Scientist: The target is the KH-like domain of the GTPase Der from Ureaplasma urealyticum serovar 10: RKVATSLLNDVVIKANAFQEPPPFKGGRISISYVVQVQSQIPTFVLKCNNPKFLHFSYARYIENEIRKAFGFDSVPITLYWQDKN

The starting nanobody, numbered sequentially along its chain: EVQLVESGGGTVQPGGSLRLSCEVSGTFSRIDLMGWDRQAPGKQRELVATILSDGGTYYADSVKGRFAISRDKDKNTVYLEMNNLKPEDTAVYYCDVFYKTGPNSPSENSWGQGTQVTVSS

Predicted structure:
Amino acid sequence: RKVATSLLNDVVIKANAFQEPPPFKGGRISISYVVQVQSQIPTFVLKCNNPKFLHFSYARYIENEIRKAFGFDSVPITLYWQDKN
Amino acid sequence: EVQLVESGGGTVQPGGSLRLSCEVSGTFSRIDLMGWDRQAPGKQRELVATILSDGGTYYADSVKGRFAISRDKDKNTVYLEMNNLKPEDTAVYYCDVFYKTGPNSPSENSWGQGTQVTVSS
């Protein structure tokens, strides 16, 4: 199931504004944008700065926000946190 | 550590076609995705196309219908077939790979040196 890219980004930007990434290993991750890749399961690539500073609880938070917004509550989805640089 | 070697760039007239190739070599346990970014002079790098290990794809709106990404799983090679090229496609095209070196390792990005694509009359 494909979601509109603009809506996907709105959801992620609002979720990030509501709860900012915590510092982890001396730094903070910064999310730039998200795209959906058409695959067997819904797959999202988050382009970001410094993904090495991503705490697993924040990754789960973003995943849950995507699930809530687009009705993926009971299906597997995949997130890739890719360094944009 | 991996190495990426891009090839296939060049100069073509508007409406022309090119096929970029990128071979990944080195030490890795798993490639999760491969893709192509581009950077035109004075502009920020932008994502052009991505292909997942299962064959799923993504294309930027500006290239949909004109570009096709594919991979040869046996050779760890990704291709970008570019058709109906336009002057705005002029850029350095960078191959990227998102991979793991071991089952418990964090995923890593690597980029190639880039290959120039120029579309001019």

Colleague: The structures and outcomes here all come from prediction, with no measurement of binding.

Scientist: Take D32L/N109H. The binder's Asp32, in CDR1, rests against target Tyr80. Its Asn109, in CDR3, contacts target Gln82 and Asp83 and hydrogen-bonds to the Asp83 backbone. What happens?

Colleague: Predicted affinity falls sharply. The mutant has no reliable placement on the target, so its contacts can't be read, and either mutation could be responsible.

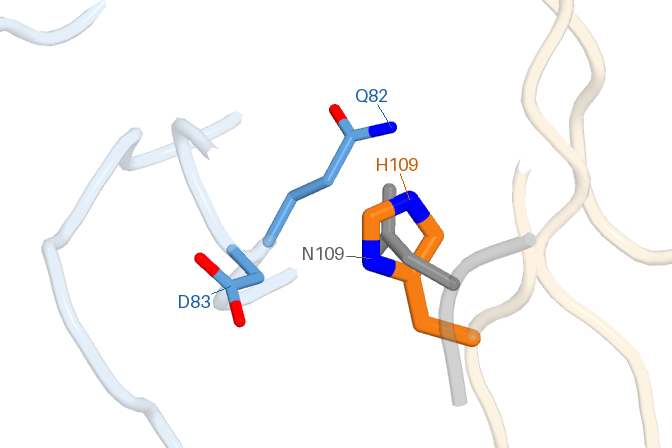
N109H beside target Gln82 and Asp83, with the old side chain gray, the new one orange and target residues blue. Dashes in these pictures mark polar contacts in a single prediction; a bond that most other predictions lack is treated as absent in the text.

Scientist: And S29F/L52I? Ser29 in CDR1 has no lasting target contact, while Leu52 in CDR2 sits against target Val37, Thr43 and Tyr80.

Colleague: This mutant ranks higher and becomes the parent sequence. Phe29 also makes no lasting contact, and Ile52 keeps Val37 and Thr43 but leaves Tyr80. The contacts don't explain the gain.

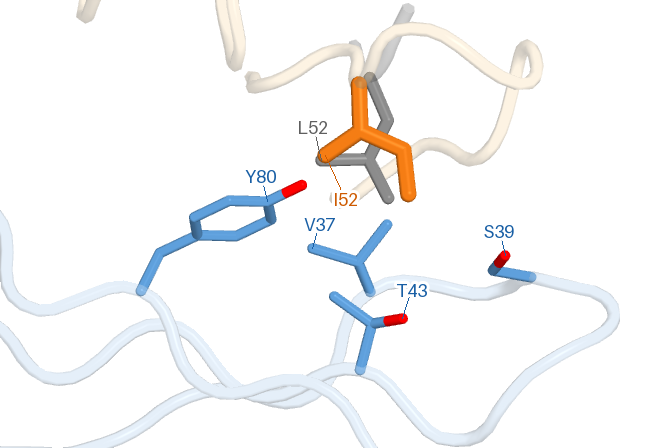
L52I among target Val37, Ser39, Thr43 and Tyr80.

Scientist: What about G56I/T57Q in CDR2? Gly56 grazes target Val37, Gln38 and Ser39, and Thr57 hydrogen-bonds to Gln38, backbone to backbone.

Colleague: It is computed to be strongly unfavorable, and no dependable pose emerges. Glycine may allow a close approach or backbone shape that isoleucine can't, though the mutations aren't separated here.

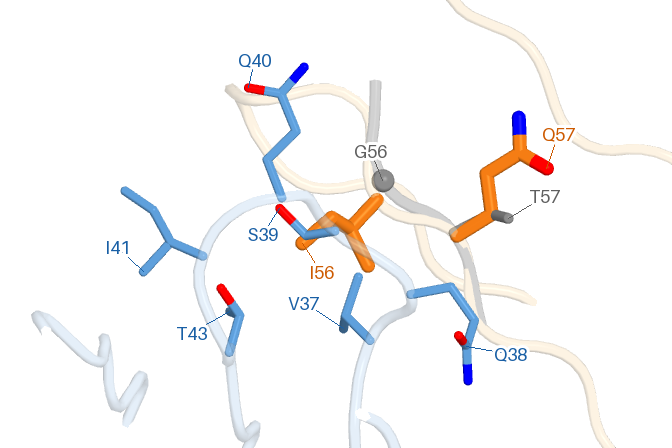
G56I/T57Q overlaid on the parent's pose, near target Val37 through Ile41 and Thr43.

Scientist: In CDR3, Phe98 lies against target Tyr80, Trp81 and Gln82. How does F98L fare?

Colleague: Predicted affinity rises, and the parent sequence takes it on. Leu98 keeps only Tyr80, while the binder's Leu33 gains target Val45. A smaller hydrophobic side chain may let the neighboring surfaces settle together.

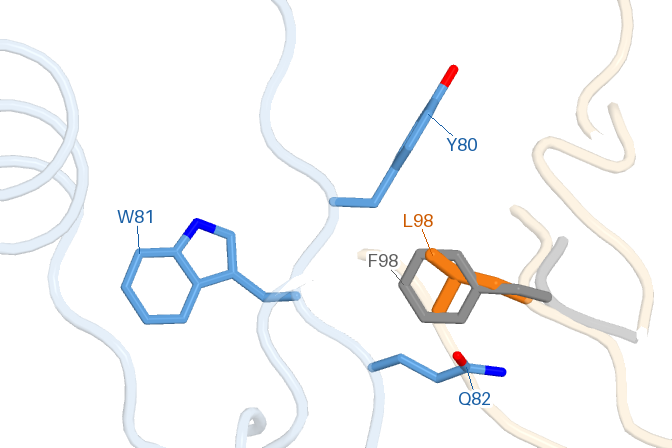
F98L beside target Tyr80, Trp81 and Gln82.

Scientist: Now G56L/Y58F, both in CDR2. Gly56 skims the target's Val37 to Ser39 loop, and Tyr58 covers target Val35 and Val37.

Colleague: It ranks far lower, with an uncertain pose. Phenylalanine only removes a hydroxyl, so I suspect the bulk at 56, but the pair can't establish that.

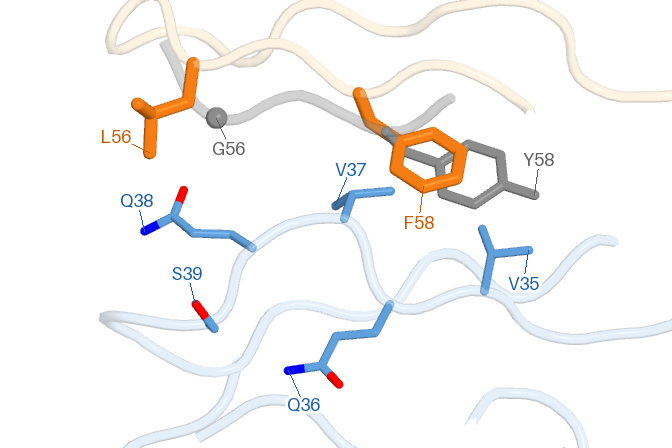
G56L/Y58F near target Val35 through Ser39.

Scientist: And D96T/N109D in CDR3? Asp96 hydrogen-bonds to target Gln82, and Asn109 contacts Gln82 and Asp83, bonding to the latter's backbone.

Colleague: The pair is expected to help, and both join the parent sequence. Thr96 only brushes Gln82, while Asp109 keeps asparagine's contacts but puts a negative charge near Asp83. A lost hydrogen bond and a possible repulsion leave the gain unexplained.

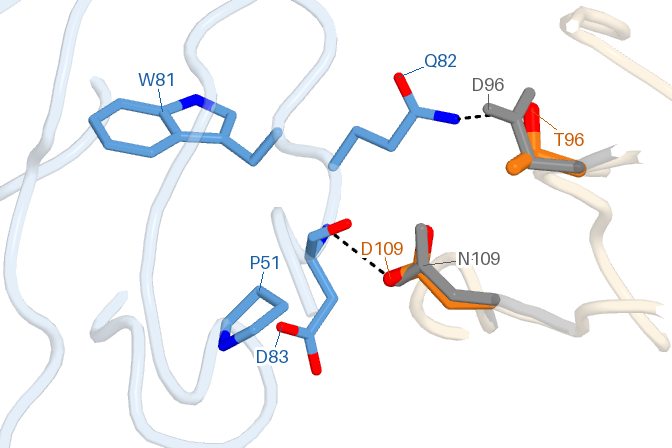
D96T/N109D near target Pro51, Trp81, Gln82 and Asp83.

Scientist: What does Y58S do, taking the binder's ring off target Val35 and Val37?

Colleague: Predicted affinity is lower. Ser58 keeps Val37 and hydrogen-bonds to the target's Gln36 backbone, but loses Val35. The bond probably can't replace the ring's hydrophobic coverage.

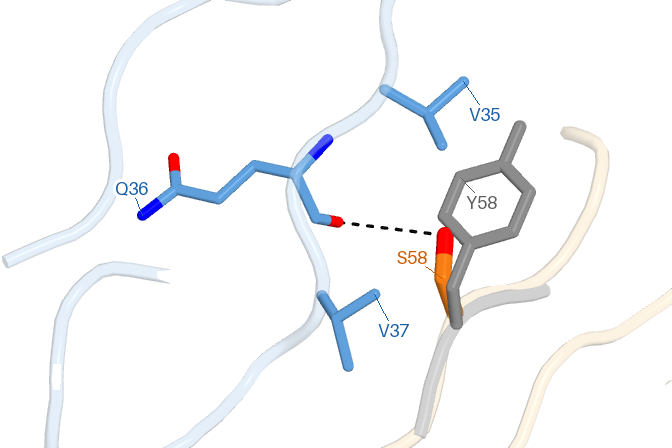
Y58S beside target Val35, Gln36 and Val37.

Scientist: Y58N puts an amide where the tyrosine meets those valines. How does it compare?

Colleague: It ranks below the parent sequence. Asn58 touches both valines and bonds to the Gln36 backbone, but the binder's framework Leu47 loses Val35. A small amide seems a poor cover for this nonpolar patch.

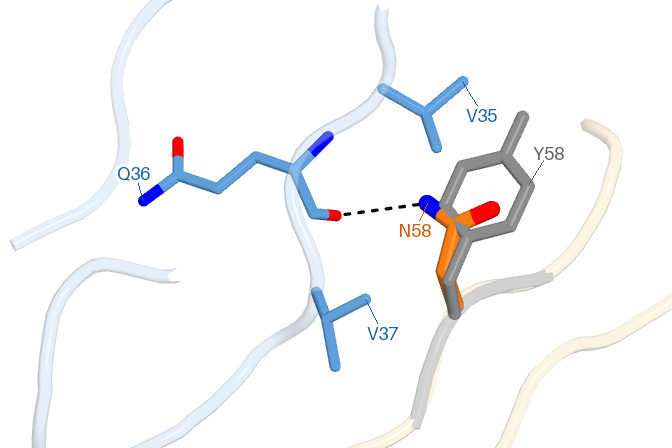
Y58N beside target Val35, Gln36 and Val37.

Scientist: I52L/D109N restores two starting residues. In the current parent sequence, Ile52 touches target Val37, Thr43 and Tyr80, and Asp109 sits at target Gln82 and Asp83. The result?

Colleague: Reverting is computed to be unfavorable. Both positions keep their contacts and the like-charge pairing disappears, but the binder's Leu33 loses target Val45. That may be the cost, though I can't assign it to either mutation.

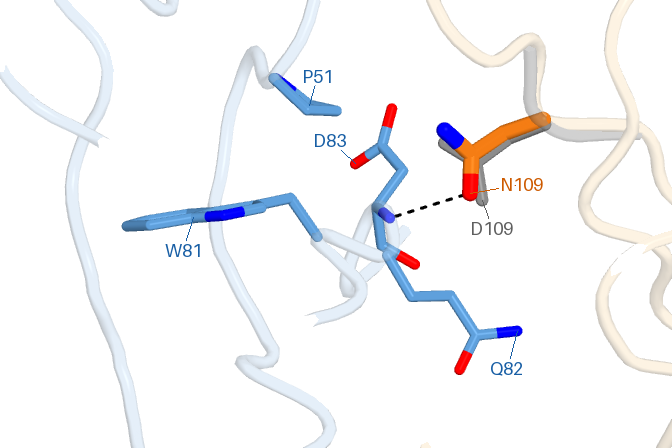
D109N near target Pro51, Trp81, Gln82 and Asp83.

Scientist: And Y58I, an aliphatic side chain replacing the ring on target Val35 and Val37?

Colleague: That is expected to hurt. Ile58 reaches both valines, yet the binder's Leu47 loses Val35. Hydrophobicity alone appears insufficient, so the ring's breadth may matter.

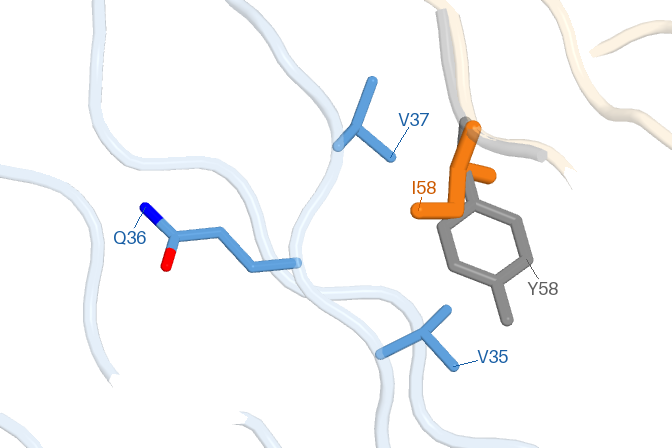
Y58I beside target Val35, Gln36 and Val37.

Scientist: Consider G56E/D109G. Gly56 lightly touches target Val37 to Ser39, and Asp109 contacts target Gln82 and Asp83, with its bond to the Asp83 backbone.

Colleague: Predicted affinity falls steeply. Glu56 meets Gln38 and hydrogen-bonds to Ser39's side chain and backbone, while Gly109 lets go of the target. The binder's Leu47, Thr50 and Ile52 gain contacts with target Tyr33, Val37 and Gln38, respectively, but the Thr57 backbone bond to Gln38 and the Leu33 contact with Val45 vanish. The interface seems to shift, and either mutation could contribute.

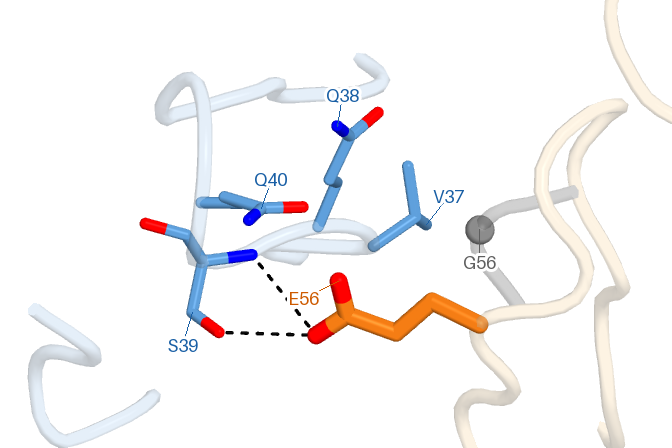
G56E beside target Val37, Gln38, Ser39 and Gln40.

Scientist: How about Y58Q, with a longer amide in place of the ring over target Val35 and Val37?

Colleague: The mutant ranks lower. Gln58 touches both valines, but the binder's Leu47 comes off Val35. A flexible polar chain probably covers them less well than a flat ring.

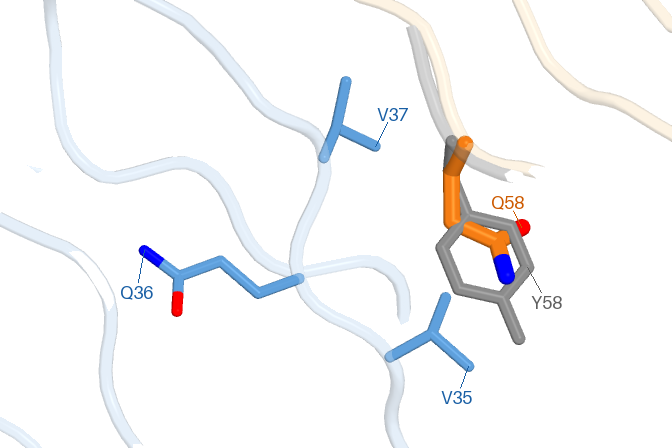
Y58Q beside target Val35, Gln36 and Val37.

Scientist: D109S removes the binder's carboxylate next to target Gln82 and Asp83. What follows?

Colleague: Predicted affinity is about the same, so Asp109 stays. Ser109 keeps the Asp83 contact and backbone bond, and the binder's Leu98 picks up Gln82 as position 109 releases it. The charge seems dispensable.

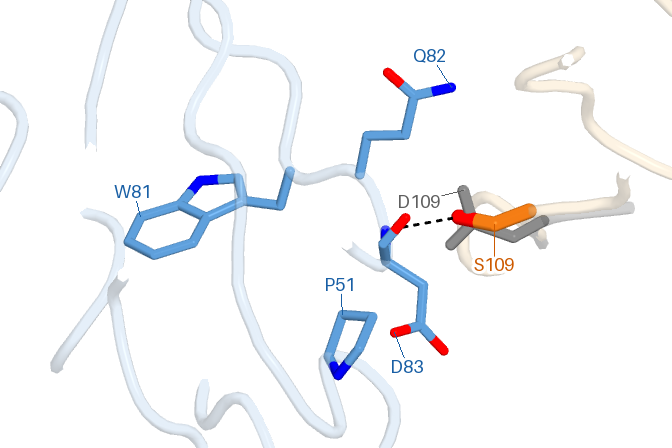
D109S near target Pro51, Trp81, Gln82 and Asp83.

Scientist: And I52P/Y58D? Ile52 lies on target Val37, Thr43 and Tyr80, and Tyr58 on Val35 and Val37.

Colleague: It is expected to hurt badly, and the binder's position becomes uncertain. Proline could distort CDR2, and aspartate would put charge against the valines, but their shares are unknown.

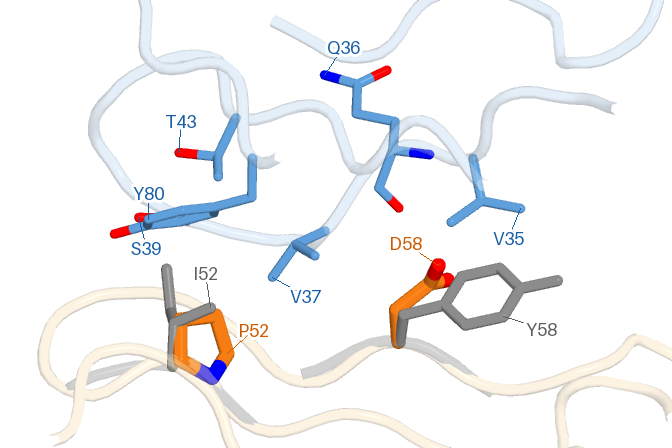
I52P/Y58D overlaid on the parent's pose, near target Val35, Gln36, Val37, Ser39, Thr43 and Tyr80.

Scientist: What of Y58R, exchanging the ring on target Val35 and Val37 for a long, positive side chain?

Colleague: Predicted affinity falls. Arg58 keeps both valines and hydrogen-bonds to target Thr5 and the Gln36 backbone, while the binder's Leu47 loses Val35. Added polar bonds apparently don't make up for the ring.

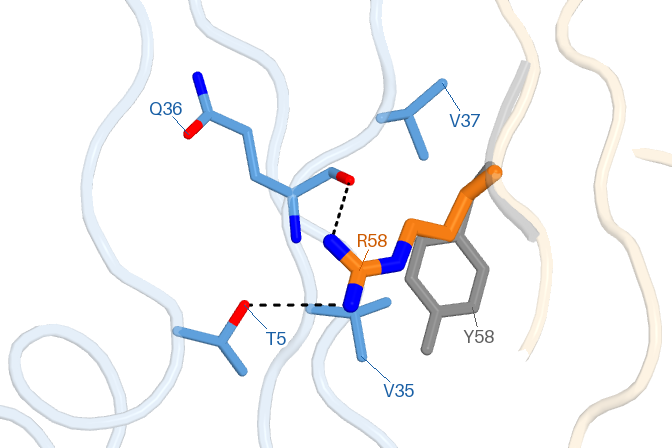
Y58R near target Thr5, Val35, Gln36 and Val37.

Scientist: Then T57L, where the binder's backbone bonds to that of target Gln38?

Colleague: The ranking hardly moves, and the parent sequence keeps Thr57. Leu57 makes the same bond, which is probably why the side chain matters little here.

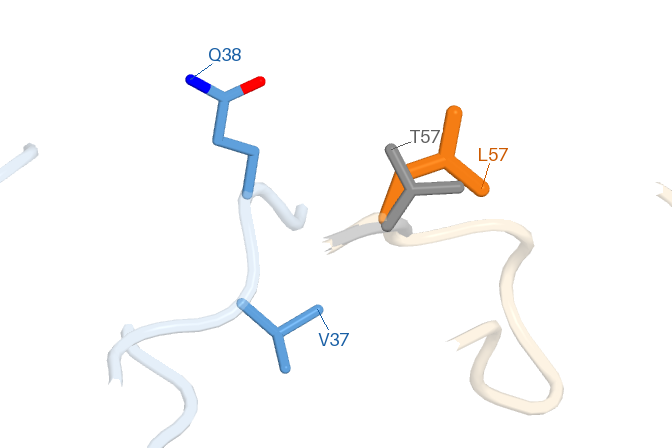
T57L beside target Val37 and Gln38.

Scientist: And L98R, replacing the leucine that rests on target Tyr80?

Colleague: Predicted affinity is much lower. Arg98 leaves Tyr80, lies along target Trp81 and Gln82, and hydrogen-bonds to the Trp81 backbone. Phenylalanine and leucine both kept Tyr80, so giving up that nonpolar contact for a partly buried charge is a likely cause.

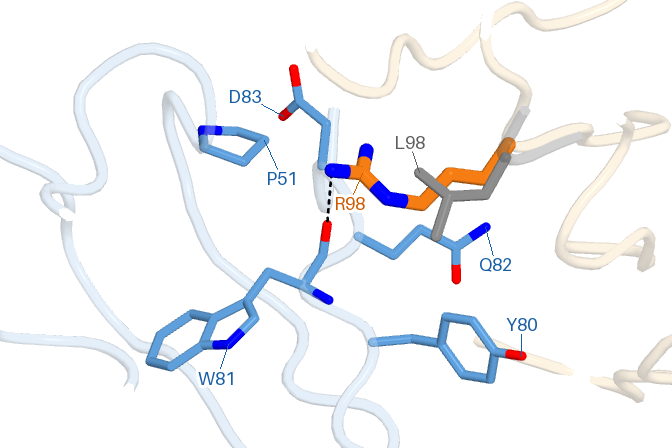
L98R near target Pro51 and Tyr80 through Asp83.

Scientist: How does Y58T do, with a short, branched side chain replacing the ring on target Val35 and Val37?

Colleague: It is computed to be unfavorable. Thr58 keeps Val37 and bonds to the Gln36 backbone, but both it and the binder's Leu47 lose Val35. Like serine, it probably leaves too much of the patch uncovered.

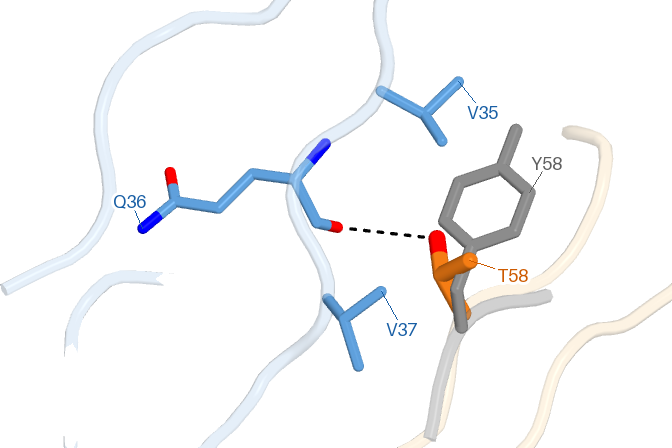
Y58T beside target Val35, Gln36 and Val37.

Scientist: Which design comes out best overall?

Colleague: The one carrying S29F/L52I/D96T/F98L/N109D, which ranks far above the start and has a confidently predicted interface: EVQLVESGGGTVQPGGSLRLSCEVSGTFFRIDLMGWDRQAPGKQRELVATIISDGGTYYADSVKGRFAISRDKDKNTVYLEMNNLKPEDTAVYYCTVLYKTGPNSPSEDSWGQGTQVTVSS

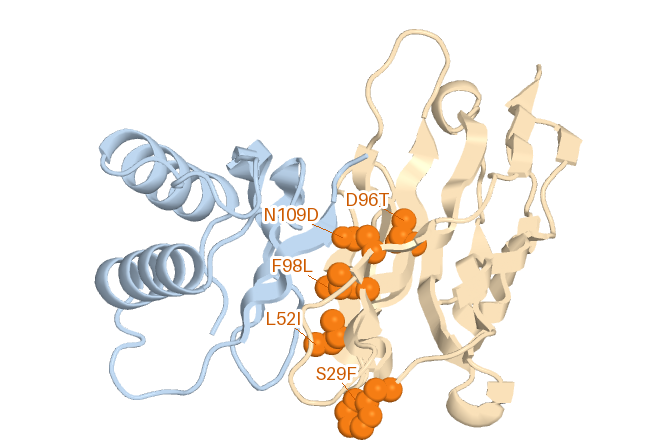
The final complex, with the target pale blue, the binder pale orange and the side chains that differ from the start as orange spheres.

Scientist: So what does this target want from a binder?

Colleague: The predictions favor nonpolar coverage of its strands. The binder's Tyr58 covers target Val35 and Val37, with Leu47 also on Val35. Ile52 meets Val37, Thr43 and Tyr80, Leu33 meets Val45 and Tyr80, and position 98 suits a compact hydrophobic residue such as leucine on Tyr80.

Polar contacts border that core. The binder's Asp54 bonds to target Ser39 and its Asp37 forms a salt bridge with target Lys47, though neither is varied here. Position 57 supplies a backbone bond to Gln38 with either threonine or leucine, and position 109 bonds to the Asp83 backbone with either aspartate or serine.

The predictions argue against arginine at 98 and against trading Tyr58 for polar or aliphatic residues, even when hydrogen bonds are gained. They also favor keeping Gly56, with the caution that every replacement there comes with a second mutation.